Q: How can a small helical binder grip a surface where greasy side chains lie among charges and exposed backbone groups? That is the problem posed by this site, made of strands and loops on a DUF1735 domain-containing protein from Dyadobacter.

Target: MKKLSRSLTTMLMVLVALSLSCTDHDIPEKIALKTLPIFSNPNQLKCSIVFALDVVRTGELPVKEYGAVYSANFDGHSPLTPTPTIETNLKVVFDLPASTGYKEEIGPQLCTNNIYYRAYAILIDDSVIYGDILHFRVD

Starting binder: NEYVELFRKVQQMRNSKISPREIIKEALKMLREVVKRKGKIPSEEIKEMFIQIIIQVLRKRFGISRKEAEKLIKKLSQ

The predicted pose of the binder on its target:
């Protein structure tokens, strides 16, 4: 009875310790990105956009590429993908390093009235992190 | 959409080891092939977007200024 009770108590303490050690400290922290609203390129007045994002934290895994991925209508009929991905959609690559803070990059001169976009990062292990999707539409 | 795939292929040349001149020539070759398959000239919007995609590649790969990239593209597209 006492040996089983002590063994059970020891097993519970080990399980609790394992649960605590299986927190974020065991998994390398990844970059966190926030997609920010696009705006007009101040150096060009016609059909230009600037992509913006915030690097909320850099994380522990190195970033090999980051920027904005987008799906926009152009040429009057381009199919829109509401969930743009780096595998199937166009991107604008930002300058490294992906340090904490506000970043922006000039996109293409694109006359669009409907665009889905989000921040992305490609990590050294080829995993991909996305920010939230934003949608810009002008009627 | 064949133009989106064209633009993605041009963007992938950022990872290549070919020269700025070769990137422009290869991108123009691919555009001509798309135009041939579609049987019509691309819209001004498609042309403008194509140029801006190439400029982004040249800027990010080689550090060429936007103005210098525009001049080189114009020269090689004559």
């Amino acid at each position: 009875m006492k040996k089983l009770s002590r063994s059970l108590t020891t097993m519970l303490m080990v399980l609790v310790a394992l649960s605590l050690s299986c927190t974020d400290h065991d998994i390398p922290e990844k970059i966190a990105l926030k997609t920010l609203p696009i705006f007009s390129n101040p150096n060009q007045l016609k059909c230009s956009i600037v992509f913006a994002l915030d690097v909320v934290r850099t994380g522990e895994l190195p970033v090999k590429e980051y920027g904005a991925v987008y799906s926009a209508n152009f040429d009057g009929h381009s199919p829109l993908t509401p969930t743009p991905t780096i595998e199937t959609n166009l991107k604008v690559v930002f300058d490294l390093p992906a340090s904490t803070g506000y970043k922006e990059e000039i996109g293409p001169q694109l006359c669009t009235n409907n665009i889905y976009y989000r921040a992305y990062a490609i990590l050294i292990d080829d995993s991909v992190i996305y920010g939230d999707i934003l949608h810009f539409r002008v009627d | 959409n064949e133009y989106v795939e064209l633009f993605r292929k041009v963007q992938q040349m950022r990872n290549s080891k070919i020269s700025p001149r070769e990137i422009i020539k290869e991108a123009l070759k691919m555009l001509r092939e798309v135009v041939k398959r579609k049987g019509k000239i691309p819209s001004e919007e498609i042309k403008e977007m194509f140029i801006q995609i190439i400029i982004q590649v040249l800027r990010k790969r080689f550090g060429i200024s936007r103005k210098e990239a525009e001049k080189l593209i114009k020269k090689l597209s004559q």

A: It needs to cover the nonpolar parts while giving buried polar groups a partner, and it starts with helices 1 and 3 facing the site. Every structure and binding effect here is computed, not measured.

Q: Would changing the binder's R to P at position 14 and I to G at position 46 give a better predicted binder?

A: No, a worse one. In helix 1, R14 forms a salt bridge with target E65 and rests on V93, though near the like-charged K91; proline keeps no steady contact. In helix 3, I46 lies against target F74 and D75, whereas glycine only grazes D75. Both new residues also tend to destabilize helices, so either could be responsible.

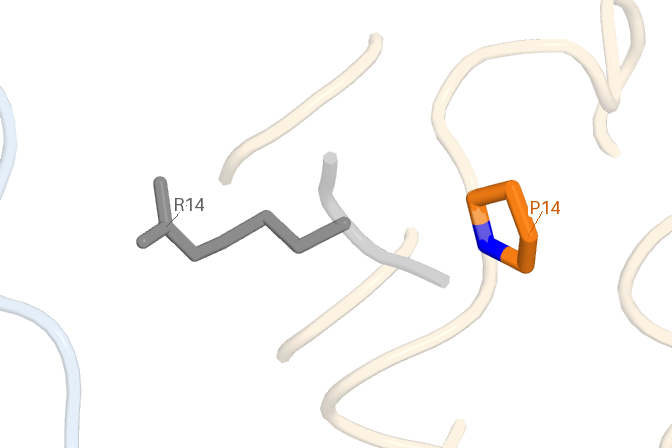
R to P at position 14, with the old binder laid onto the new pose and no target residue near enough to draw; close-ups show old side chains gray, new ones orange and target residues blue. Throughout, dashed lines are the polar contacts of just the one model drawn; some don't hold up in repeat predictions, and the text doesn't count them.

Q: What verdict would you give I to A at position 53?

A: Unfavourable; predicted binding goes down. I53, in helix 3, only brushes target Y70, and alanine makes no lasting contact. Elsewhere contacts shift, and binder S43 loses its hydrogen bond to target D75. The isoleucine may support the surrounding packing, but its own contact explains little.

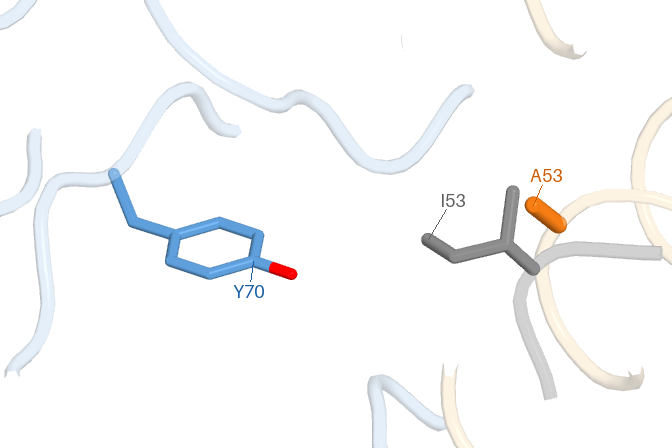
I to A at position 53, beside target Y70.

Q: Is the variant with R to L at position 8 and Q to E at position 52 worth pursuing?

A: No, it is predicted to bind worse. Binder R8 hydrogen-bonds to the backbone of target E87. Leucine keeps the packing on T88 and N89 and adds L90, but its side chain cannot make that bond. In helix 3, Q52 touches target P108 and Q109, while glutamate keeps only P108. The cost could be the lost bond, a charge beside a nonpolar patch, or both.

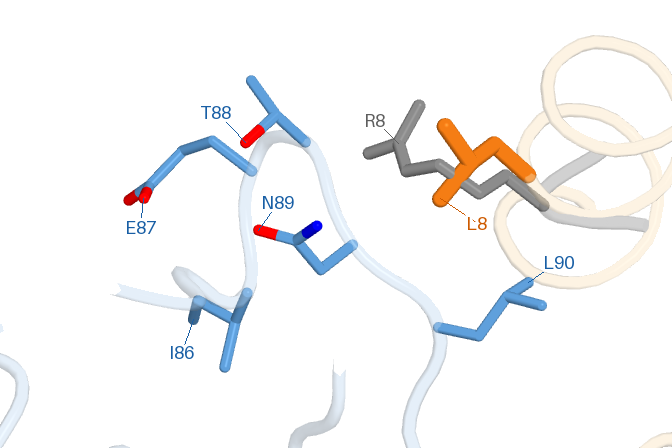
R to L at position 8, with target I86 through L90.

Q: Does F to L at position 7 make the binder stickier?

A: No, far less sticky in the prediction, which finds no reliable bound arrangement. F7 sits in helix 1 against target F74 and L90. Leucine is also hydrophobic, but smaller and not flat, so the ring probably fills this space better in the present setting.

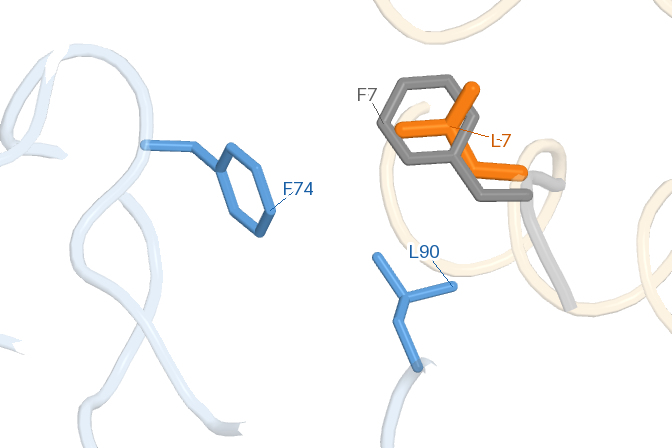
F to L at position 7, with target F74 and L90.

Q: Would I get a better binder from Y to N at position 3, R to L at position 8, Q to L at position 56 and K to N at position 60?

A: No, a far worse one is predicted, with no trustworthy placement on the target. Binder Y3 has no steady contact, and Q56 only skims the target's strands. K60, however, forms salt bridges with target D95 and E105 and a hydrogen bond to the V93 backbone. Short, neutral asparagine cannot replace those bridges, and R8's bond goes too. These are plausible causes, though none is isolated.

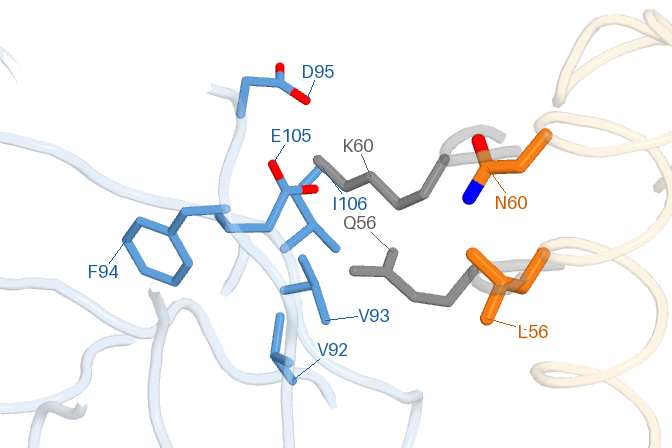
K to N at position 60 and Q to L at position 56, laid onto the earlier pose, with target V93, D95 and E105.

Q: What is the verdict on V to L at position 4?

A: Favourable; predicted binding goes up, and this becomes the baseline. In helix 1, V4 contacts target F74, while the longer leucine reaches L90. Binder Q11 also settles on L90 and R8 gains a hydrogen bond to the target's N89 backbone, although N1 loses its bond to target S78. Leucine's reach and greater liking for helices may seat this helix better.

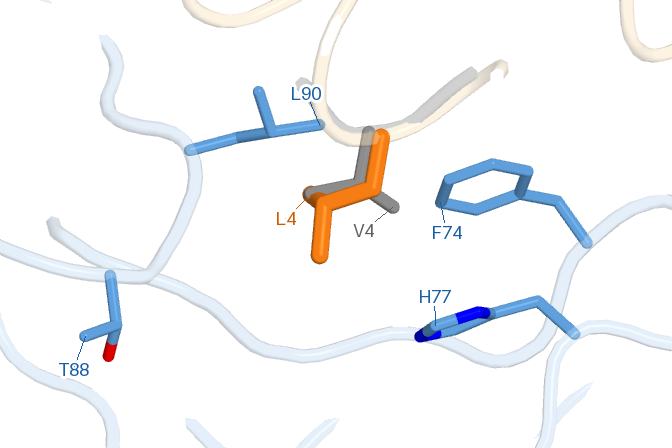
V to L at position 4, with target F74, H77, T88 and L90.

Q: Is R to I at position 59 worth pursuing?

A: No, it is expected to bind far worse. R59, in helix 3, forms a salt bridge with target E105, and isoleucine makes no steady contact. Binder R8 also loses its new bond to the N89 backbone. The charge pair likely helps hold the whole binder in place.

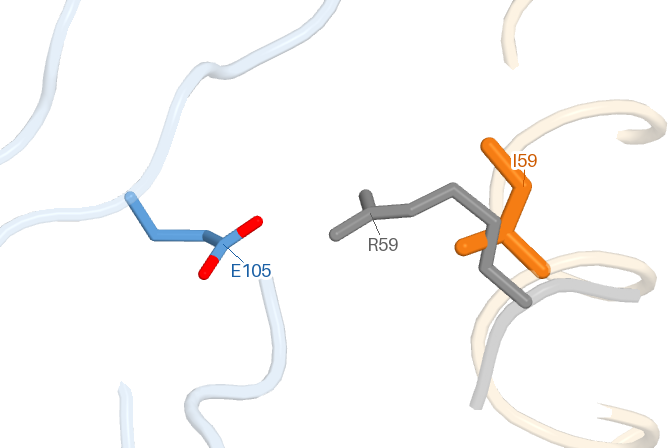
R to I at position 59, with target E105.

Q: Do Y to L at position 3 and M to V at position 49 make it stickier?

A: No, the prediction is less sticky. Binder Y3 grazes target F74, whereas leucine leans on H77. In helix 3, M49 contacts target F74 and L110; valine keeps both and adds P108. Yet binder E45 loses its hold on F74 and the D75 backbone. Short, branched valine may fit less well than flexible methionine, but the substitutions cannot be separated.

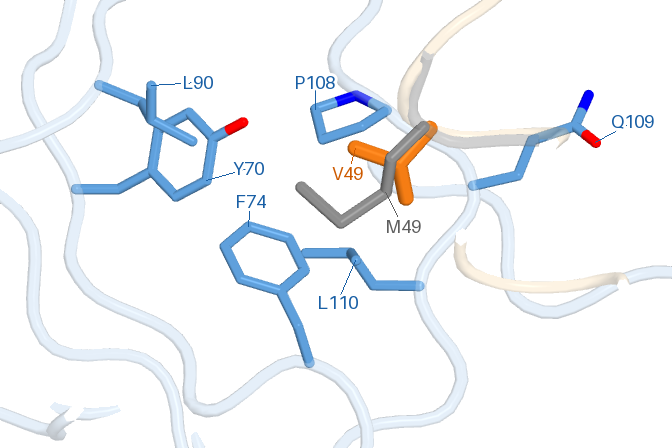
M to V at position 49, with target Y70, F74, P108 and L110.

Q: Would M to G at position 49 give a better binder?

A: No, a far worse one by prediction, and its position on the target becomes uncertain. Glycine has no side chain to cover target F74 and L110, so it probably leaves a hydrophobic gap and loosens helix 3.

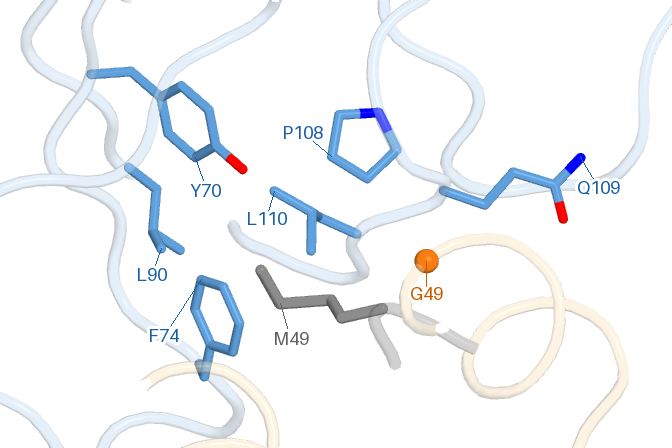
M to G at position 49, with target Y70, F74, P108 and L110.

Q: How would you judge A to S at position 27 with Q to F at position 52?

A: Favourably; computed binding rises, and both enter the baseline. Position 27, in helix 2, has no steady target contact either way. Q52 has none in the previous baseline, but phenylalanine lies across target V92, I106, G107 and P108, where glycine's lack of a side chain should leave room for a ring. Binder Q56 loses a hydrogen bond to the V93 backbone. The new packing is the likelier source of the gain, though it is not tested alone.

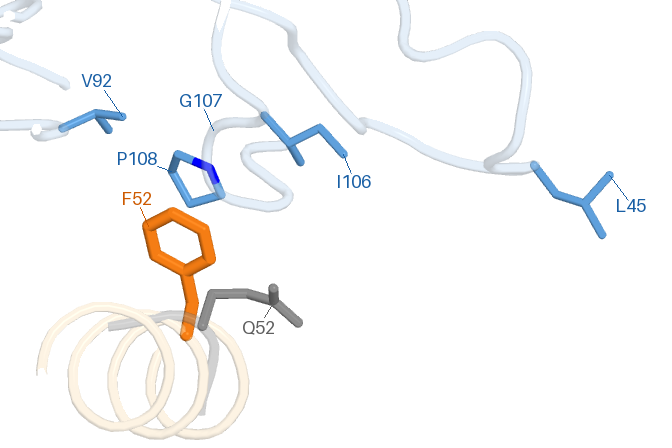
Q to F at position 52, with target V92, I106, G107 and P108.

Q: Is M to R at position 49 worth taking further?

A: No, predicted binding is far worse, with no dependable complex. In this baseline M49 nestles against target Y70, P108 and L110. Arginine has the length but brings a charge into nonpolar surroundings. Taken with valine and glycine, this suggests a need for both reach and hydrophobicity.

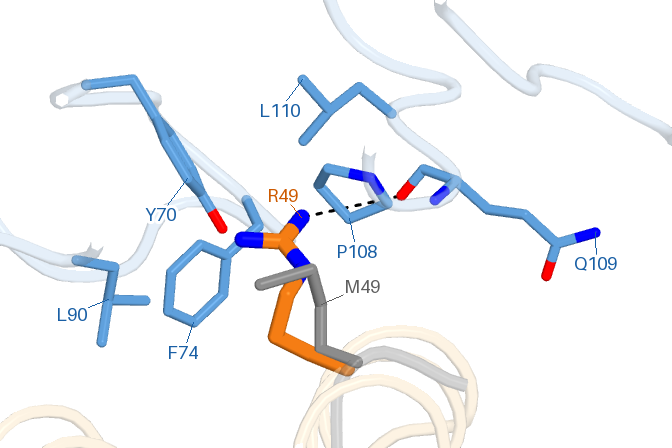
M to R at position 49, with target Y70, F74, P108 and L110.

Q: Is it stickier with Q to Y at position 11, I to H at position 46, F to V at position 52 and Q to M at position 56?

A: No, far less sticky in the model, which cannot place it with confidence. The substitutions replace Q11, which hydrogen-bonds to the target's K91 backbone, put a polar ring where I46 meets target F74, and shrink the side chain covering V92 and P108. Binder Q56 has only glancing contacts to lose. Several could contribute.

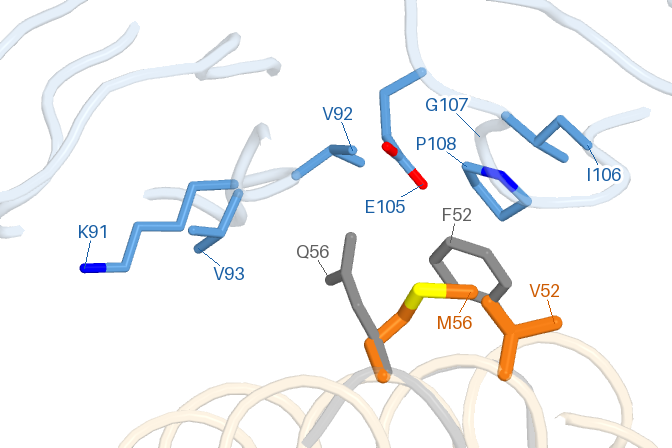
F to V at position 52 and Q to M at position 56, laid onto the earlier pose, with target V92, V93, I106 and P108.

Q: Would Q to W at position 11 and F to H at position 52 improve the binder?

A: No, it is predicted to be far worse, again without a credible bound arrangement. Bulky tryptophan may not fit where glutamine meets the target's K91 backbone. Histidine keeps a ring at 52, but a smaller, more polar one that probably suits target V92 and I106 less well. Either could be the cause.

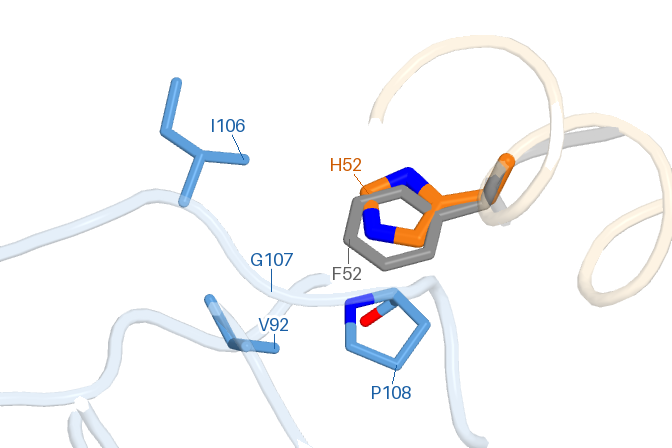
F to H at position 52, laid onto the earlier pose, with target V92, I106, G107 and P108.

Q: What verdict goes to L to Y at position 4, F to L at position 7, R to K at position 8 and S to A at position 43?

A: Unfavourable; modelled binding drops. Y4 keeps leucine's contact with target L90, adds F74 and S78, and hydrogen-bonds to N89 and the T88 backbone. L7 still touches F74 and L90, perhaps helped by its larger neighbour. But lysine loses R8's hydrogen bonds to the target backbone at I86, E87 and N89, and alanine loses the bond from loop residue S43 to target D75. Those losses may outweigh the gains, since arginine's broad tip can bridge backbone oxygens better than lysine's.

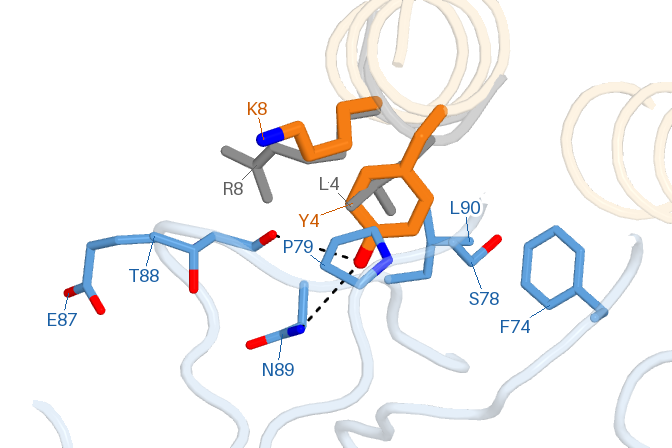
L to Y at position 4 and R to K at position 8, with target F74, S78 and E87 through L90.

Q: Are N to G at position 1, L to V at position 28, E to M at position 45 and R to K at position 61 worth pursuing together?

A: Yes, they are predicted to bind better, and all are carried forward. In helix 3, E45 touches target F74 and hydrogen-bonds to the D75 and C111 backbone; methionine trades those bonds for packing across F74, L110 and C111. Glycine gives up N1's bond to the target's H77 backbone, while positions 28 and 61 make no steady contact before or after. Binder Q56 regains its bond to V93, and S43 loses its bond to D75. Methionine's nonpolar fit is a plausible explanation, but credit belongs to the set.

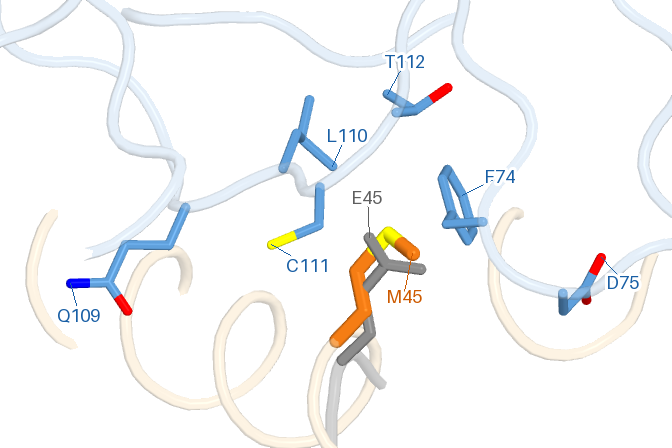
E to M at position 45, with target F74, D75, L110 and C111.

Q: Does it get stickier with G to N at position 1, L to A at position 4, F to Y at position 7 and F to T at position 52?

A: No, predicted stickiness falls sharply, and no convincing complex emerges. Binder G1 has little contact to lose, but L4 and F7 both cover target F74 and L90. Alanine shortens one, tyrosine adds a hydroxyl to the other, and threonine removes the ring over target V92 and P108. Lost hydrophobic cover is the likely theme.

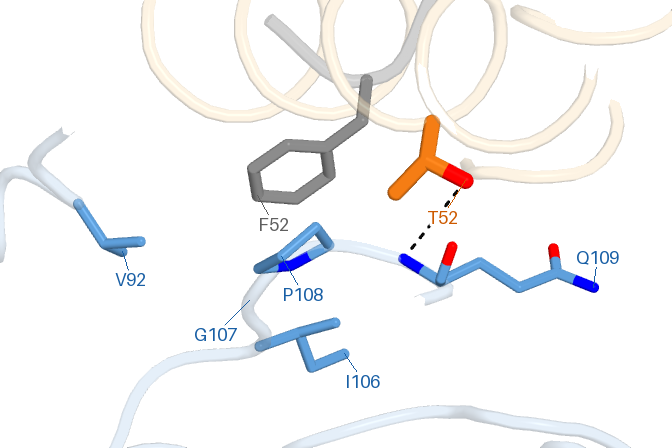
F to T at position 52, with target V92, I106, G107 and P108.

Q: Which design comes out best?

A: The baseline carrying G1, L4, S27, V28, M45, F52 and K61. It is predicted to bind far better than the start, with a confidently modelled interface.

Final binder: GEYLELFRKVQQMRNSKISPREIIKESVKMLREVVKRKGKIPSEMIKEMFIFIIIQVLRKKFGISRKEAEKLIKKLSQ

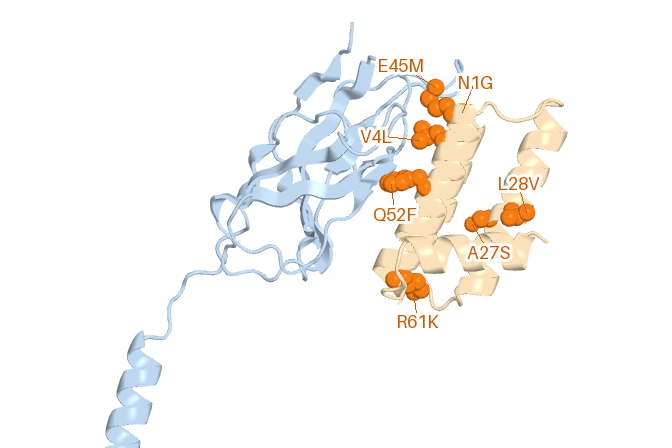
The final complex, with the target pale blue, the binder pale orange and side chains that differ from the start as orange spheres.

Q: What does this target want from a binder?

A: The predictions favor well-fitted hydrophobic side chains: binder L4 and F7 over target F74 and L90, M45, I46 and M49 around F74 and L110, and F52 across V92, I106, G107 and P108. Around them, they favor hydrogen-bond donors at binder R8 and Q11 for the target's backbone, and long positive side chains at R14 for target E65 and at R59 and K60 for E105 and D95. Support is clearest for positions 4, 7, 49 and 59, each changed alone, as is I53, which matters despite little direct contact. The predictions argue against shrinking the hydrophobic anchors, placing charge among them, removing the salt bridges, or putting proline or glycine into the contacting helices.